# Mutating a minibinder against an MmcQ/YjbR family protein

The target was an MmcQ/YjbR family DNA-binding protein from Bacillota.

Target sequence: MERGEIFREIEKFGGAVYDHPFEEDAETAVLRHAHTRRWFGVWIRVPKRYFGEGEGGEFCLNVKCPPDLSAALRQNYAAVLPAWHMNKLHWVTLRLHGDLPDGEIAQLLRLSYDMTLPRRQPRPPFG

Starting binder sequence: QSLEENLENRIKETEDPEKKKALKKLLKLVKKIKKKHGSKALKDYEKFILIAAQSSEEDIEEQIEDLEKRFQ

Computed backbone of the complex, before any changes:
Amino acid sequence: MERGEIFREIEKFGGAVYDHPFEEDAETAVLRHAHTRRWFGVWIRVPKRYFGEGEGGEFCLNVKCPPDLSAALRQNYAAVLPAWHMNKLHWVTLRLHGDLPDGEIAQLLRLSYDMTLPRRQPRPPFG
Amino acid sequence: QSLEENLENRIKETEDPEKKKALKKLLKLVKKIKKKHGSKALKDYEKFILIAAQSSEEDIEEQIEDLEKRFQ
Repeated sequence: MERGEIFREIEKFGGAVYDHPFEEDAETAVLRHAHTRRWFGVWIRVPKRYFGEGEGGEFCLNVKCPPDLSAALRQNYAAVLPAWHMNKLHWVTLRLHGDLPDGEIAQLLRLSYDMTLPRRQPRPPFG
Repeated sequence: QSLEENLENRIKETEDPEKKKALKKLLKLVKKIKKKHGSKALKDYEKFILIAAQSSEEDIEEQIEDLEKRFQ
């Protein structure tokens, strides 16, 4: 799943934006709720050493994920790992060109967005 | 602008008392880590700390928890 496809997926949520908060790093993209500014994803270059795969880097997607689902996904998909540089209980790192299908990546993006909505406000039945 | 200066400015700009409290807690932890482990100890985490500080009280607390585990 490519960078542009990720941005098109979150546009479908109706309340998601992305930005590049670092002047010296035009590549790192943060996925946020437009109103609250709460983050639900980070598209970032991860060192391949993190995967035991030598030198260089690979763009990955960090998303928020329930701990039980995170554990199940990490057991079933090599492309799902504990989050790089983020809370490993509540976040996962997704490799975008591995054994995790694009449809599953899109569903995990939606889940992360939904989990980070304000909890005090009831959600409408149709989104 | 240093990590601490950014957090100090964020604290001033934040109206929500719970978020302001969490940001103050994060700033204290950043200073404690740098004093104990050196001024460069957080170099690899600065981006994530700054993004969390722009997010929610819950995300700031999650970042505090993670840093406490990493920098015992």

All structures and outcomes here were predicted by a model, and none was tested experimentally.

## 1. K47I

The first mutant, K47I, was about as likely to bind as the starting design, by the model. In binder helix 3, K47 had rested against target F22 and formed a salt bridge with target D25. Isoleucine kept F22 and traded the bridge for contact with target I44, while several polar contacts rearranged elsewhere. Gains and losses may have cancelled, and the starting design remained the current lead.

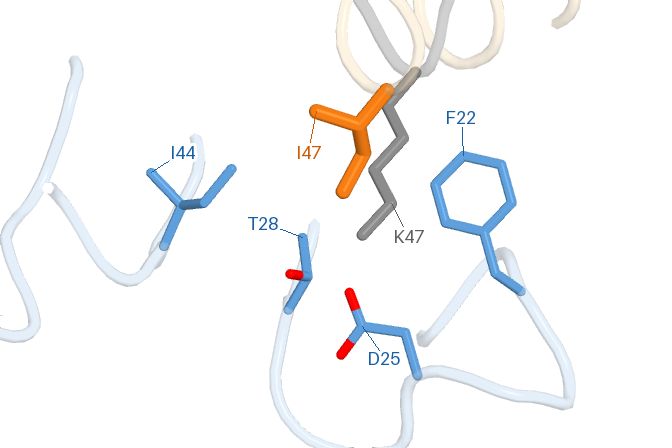
K47I near target F22, D25 and I44, with the old side chain in gray, the new one in orange and target residues in blue. The close-ups each come from a single predicted structure, whose polar contacts are dashed; some don't hold up in repeat predictions, and the text doesn't count them.

## 2. I51F

I51F made binding less likely in the model and was dropped. Binder I51, also in helix 3, had sat against a hydrophobic patch of target F22, V30 and W39. The mutant could not be placed reliably, so it is only an inference that the ring was too bulky there.

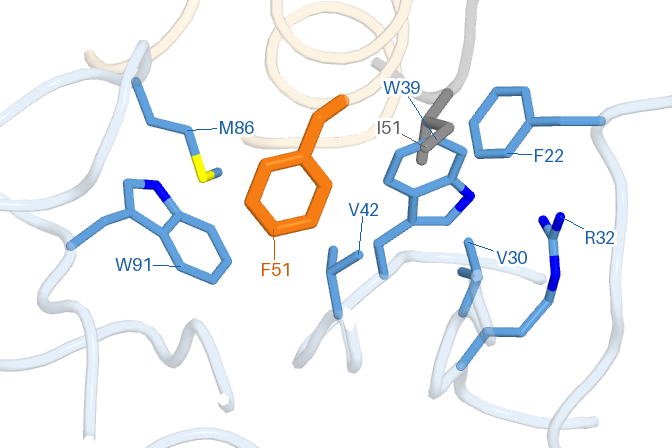
I51F among target F22, V30, W39 and V42.

## 3. K47M/I51F/E62S

The model judged K47M/I51F/E62S far less likely to bind than the current lead. Besides repeating the phenylalanine, it removed the charges that had paired binder K47 with target D25 and binder E62, in helix 4, with target K64. Those losses may have added to the damage, but no dependable structure emerged to show it.

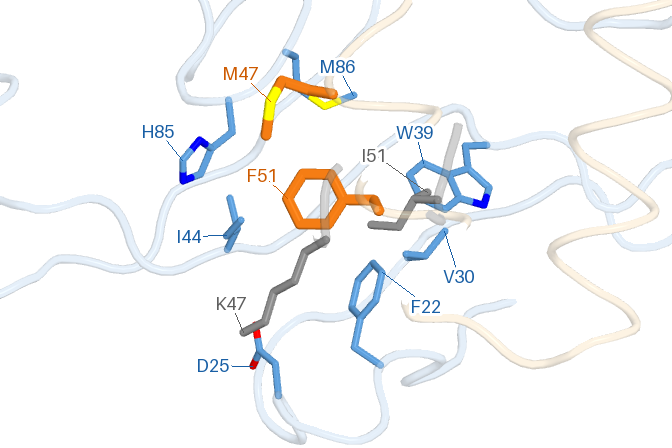
I51F and K47M with target F22, D25, V30 and W39.

## 4. K47F/I51F/D59E

With K47F/I51F/D59E, predicted binding became far less likely. Binder D59, in helix 4, had bridged to target R38 and K64 and hydrogen-bonded to target W39. A longer acid might have strained that network, or the new rings might have crowded target F22. The modelled complex was too uncertain to say, and the current lead stood.

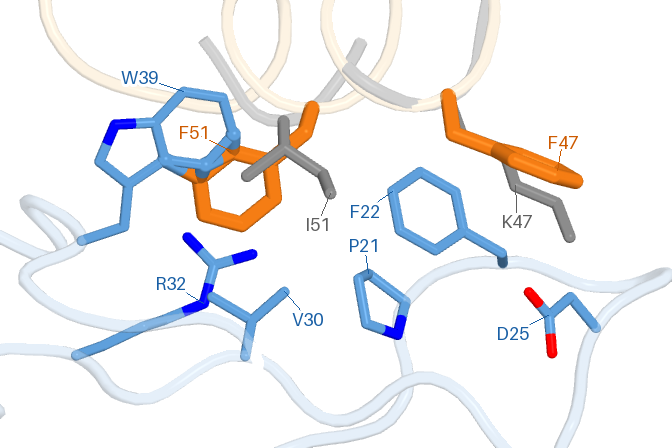
I51F and K47F beside target P21, F22, D25 and W39.

## 5. F48K

F48K alone left the binder far less likely to bind, according to the model. From helix 3, binder F48 had nestled among target W39, I44, W84, H85 and M86. No trustworthy placement was found for the mutant, plausibly because burying a charge among these mostly aromatic and nonpolar side chains is costly. Phenylalanine stayed.

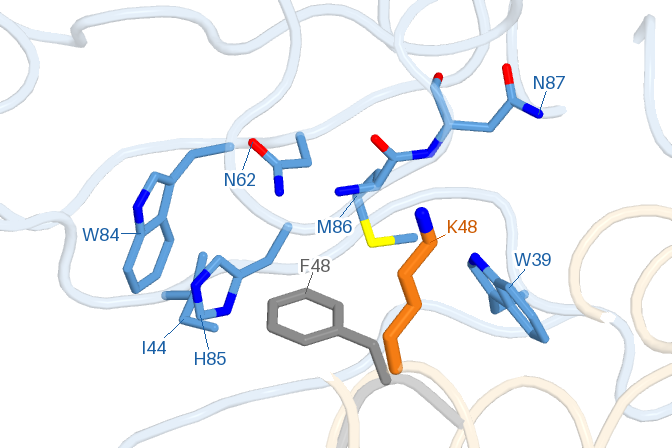
F48K surrounded by target W39, I44, W84, H85 and M86.

## 6. R70Y

R70Y was far more likely to bind, by the model, and became the current lead. In helix 4, binder R70 had held a positive charge close to target K88. Tyrosine made no consistent target contact, which suggests that the benefit came from relieving repulsion.

Nearby, binder D66 gained a salt bridge to target K88 and contact with target M86, and binder Q63 gained a hydrogen bond to the backbone of target H85. Binder F48 lost touch with target W39.

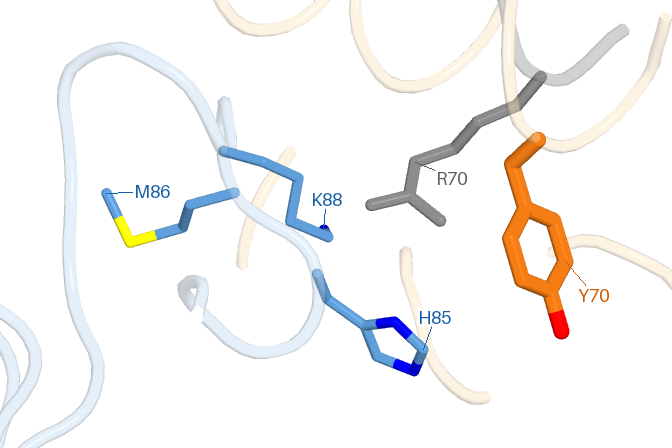
R70Y with target H85, M86 and K88.

## 7. Y45F/E58L/E62P

Y45F/E58L/E62P sharply lowered the predicted likelihood of binding and was discarded. In the current lead, binder E58 had paired with target R38 and K64, while binder E62 engaged target K64, N87, H90 and W91. The mutant sat differently, with L58 against target W39 and M86, P62 against target M86, and F45 touching target W84 as well as H85. Binder F48 left target W84 and M86.

Lost charge pairs or proline's tendency to disrupt a helix could explain the result, but no mutation was isolated.

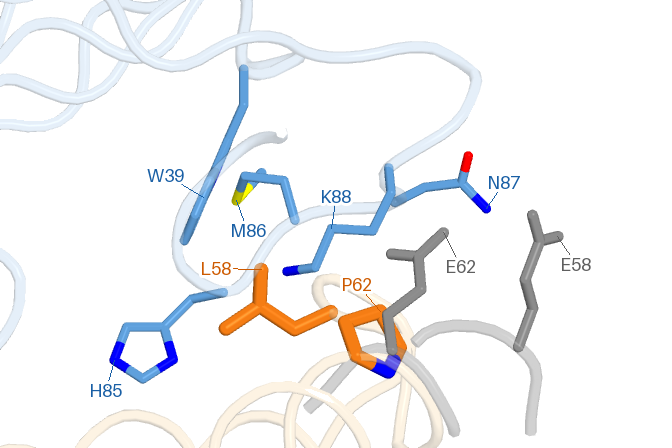
E62P and E58L near target W39, M86 and N87, with the old binder laid onto the new pose.

## 8. I51V/A52L/E65R

By the model, I51V/A52L/E65R was much less likely to bind, so the current lead was kept. Binder I51 and A52 had both touched target W39, and binder E65, in helix 4, had hydrogen-bonded to target N87. Valine may have underfilled its site, leucine overfilled the next, or arginine brought positive charge back near target K88. Without a reliable structure, these remained guesses.

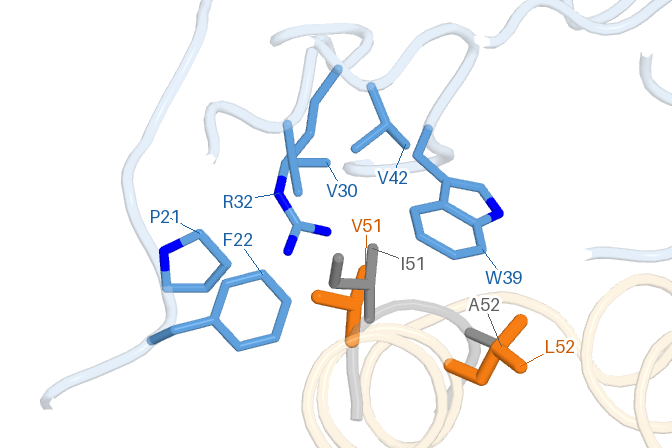
I51V and A52L facing target F22, V30 and W39.

## 9. D44N

D44N came out less likely to bind in the prediction and was not kept. Binder D44, in helix 3, had leaned on target H85. Asparagine preserved that contact and added a backbone hydrogen bond to the same residue, so the contacts did not explain the decline. The lost negative charge may have mattered.

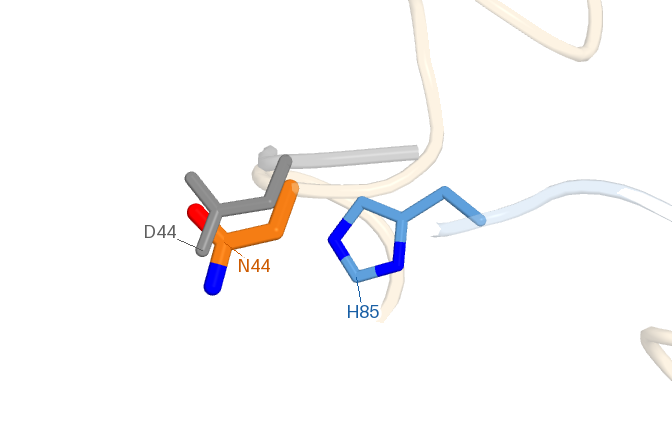
D44N next to target H85.

## 10. D44E

The model rated D44E more likely to bind, and it joined R70Y in the current lead. Where aspartate had touched only target H85, glutamate also hydrogen-bonded to it, contacted target W84 and formed a salt bridge with target R49. Together with D44N, this suggested that negative charge was useful here and that an extra methylene helped it reach partners.

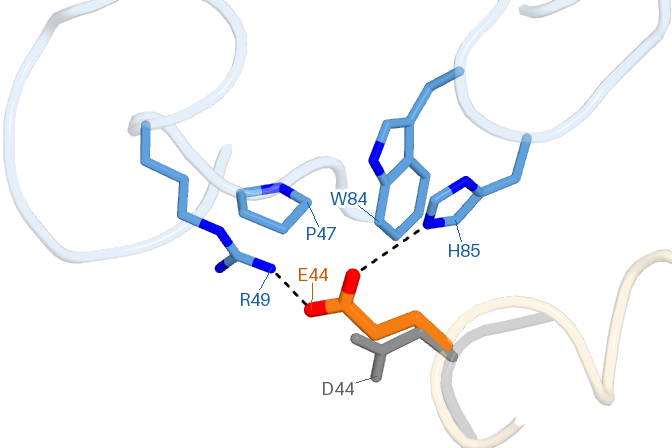
D44E with target R49, W84 and H85.

## 11. K47L/F48M/I51Q

Binding was predicted to be far less likely for K47L/F48M/I51Q, which was set aside. These helix 3 mutations removed the charge paired with target D25, took away the ring beside target W84 and M86, and put a polar amide where isoleucine had met target V30 and V42. Any could have contributed, and the model settled on no credible arrangement.

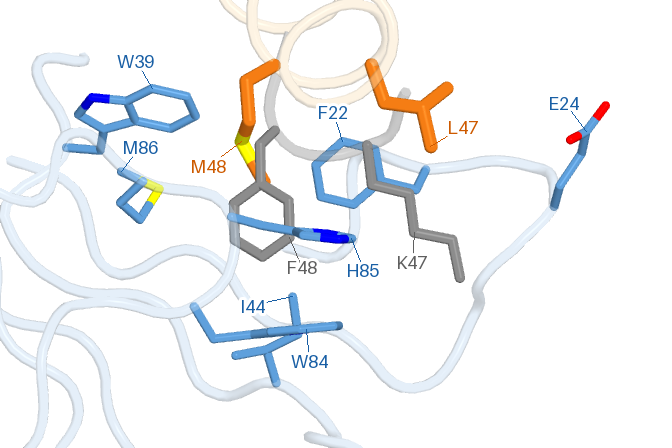
F48M and K47L near target F22, I44, W84 and M86.

## 12. S55I

S55I made the design far less likely to bind in the model, leaving the current lead unchanged. Binder S55, in the loop between helices 3 and 4, had hydrogen-bonded to the backbone of target W39. Isoleucine lay against target R38 and W39 without that bond, and binder Q54 and S56 lost their hydrogen bonds to target R32 and R38, respectively. The loop appeared to need a polar side chain here.

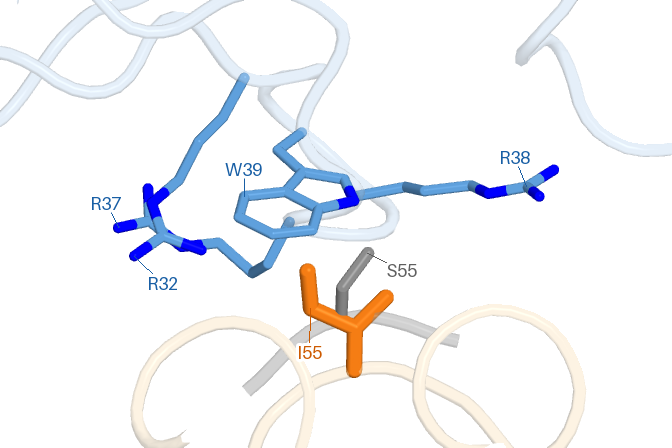
S55I beside target R32, R38 and W39.

## 13. I51L

I51L left the predicted likelihood of binding essentially unchanged and was not adopted. Leucine kept isoleucine's contacts with target F22, V30 and W39 and exchanged target V42 for P21, while binder E44 lost contact with target W84. The patch seemed to accept an aliphatic side chain of equal size more readily than phenylalanine.

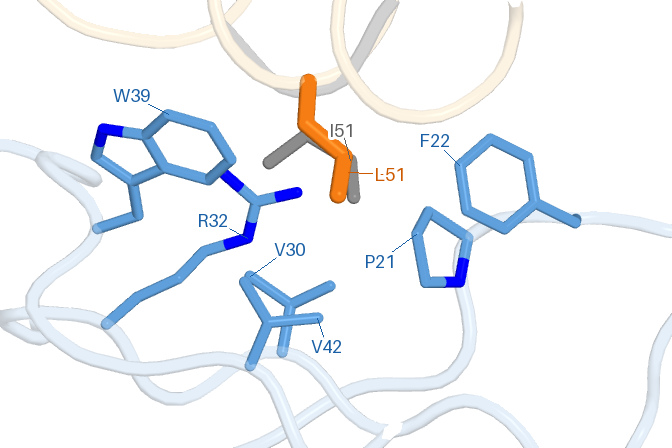
I51L among target P21, F22, V30, W39 and V42.

## 14. I51L/S55E/Y70E

I51L/S55E/Y70E was more likely to bind, by the model, and became the current lead, with D44E retained. Binder L51 covered target P21, F22, V30, W39 and V42. Binder E55 kept serine's bond to the target W39 backbone and added a salt bridge with target R32. Binder E70 only grazed target K88, though their charges were complementary.

Binder E44 lost its target W84 contact and its hydrogen bond to target H85, and binder S56 its bond to target R38. Since I51L alone had been neutral, the new acids were plausible contributors, but neither was tested separately.

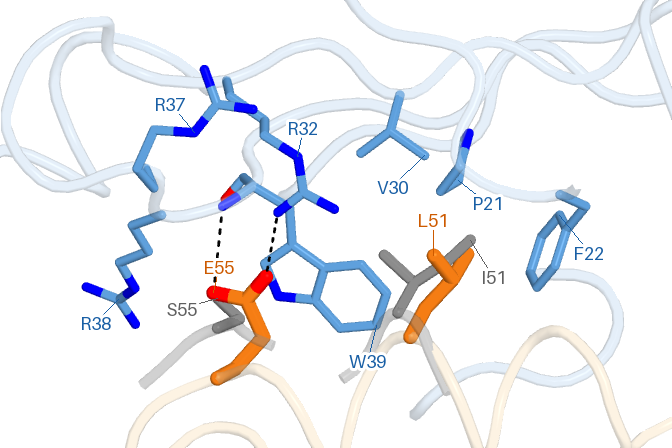
I51L and S55E with target F22, V30, R32, R38 and W39.

## 15. E55Q

The model found E55Q about as likely to bind as the current lead, which kept its glutamate. Glutamine gave up the salt bridge to target R32 and contact with target R38 but still bonded to the target W39 backbone. Serine, glutamate and glutamine all made that bond and isoleucine did not, so it probably mattered more than charge.

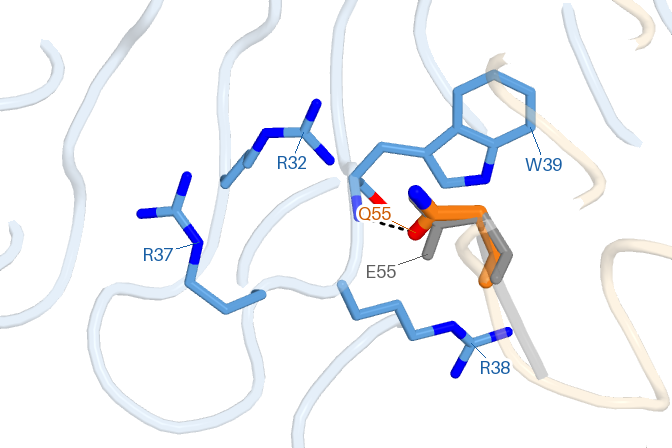
E55Q near target R32, R38 and W39.

## 16. E58R

E58R made binding neither clearly more nor less likely in the prediction and was not carried forward. Binder E58, in helix 4, had bridged to target R38, whereas arginine merely brushed target H90. Binder E62 also lost its links to target K64 and W91. The contacts did not explain why these losses were tolerated.

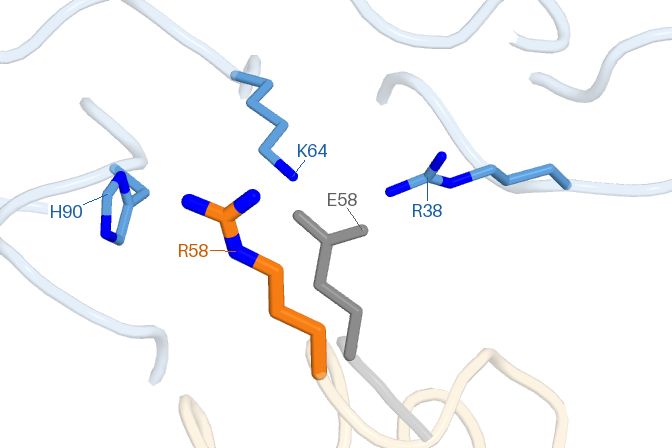
E58R with target R38, K64 and H90.

## The final design and what the target favored

The best design was mutant 14, which differed from the start by D44E/I51L/S55E/R70E. By the model, it was far more likely to bind than the starting design, and its interface was predicted with confidence.

Final binder sequence: QSLEENLENRIKETEDPEKKKALKKLLKLVKKIKKKHGSKALKEYEKFILLAAQESEEDIEEQIEDLEKEFQ

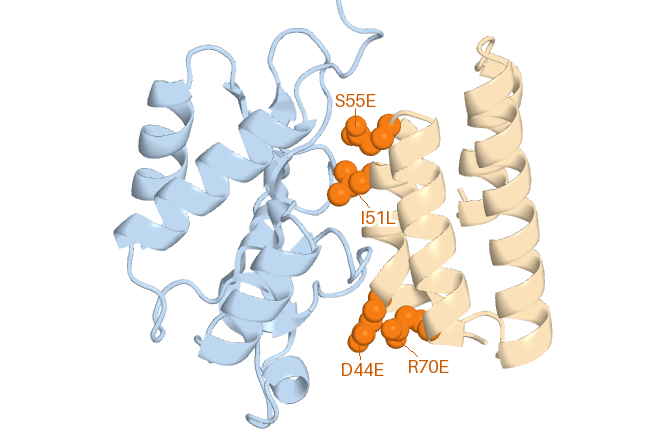
The whole final complex, with the target in pale blue, the binder in pale orange and the side chains that differ from the start as orange spheres.

The predictions favored a hydrophobic center on binder helix 3: phenylalanine at 48 against target I44, W84, H85 and M86, and isoleucine or leucine at 51 against target F22, V30 and W39. Binder position 47 accepted either lysine or isoleucine beside target F22.

Around that center, they favored glutamate at binder position 44, a polar residue at 55 able to bond to the target W39 backbone, and an acidic face on helix 4 toward target R38, K64 and K88. Binder D59, E62 and D66 supplied salt bridges there, while the acid at 58 was dispensable. Replacing binder R70 gave the largest predicted gain, which argued for keeping positive charge away from target K88.

The other binder changes to avoid, by the model, were lysine at 48, phenylalanine at 51, asparagine at 44 and isoleucine at 55. Serine or proline at 62 was also suspect, although each was tried only alongside other mutations.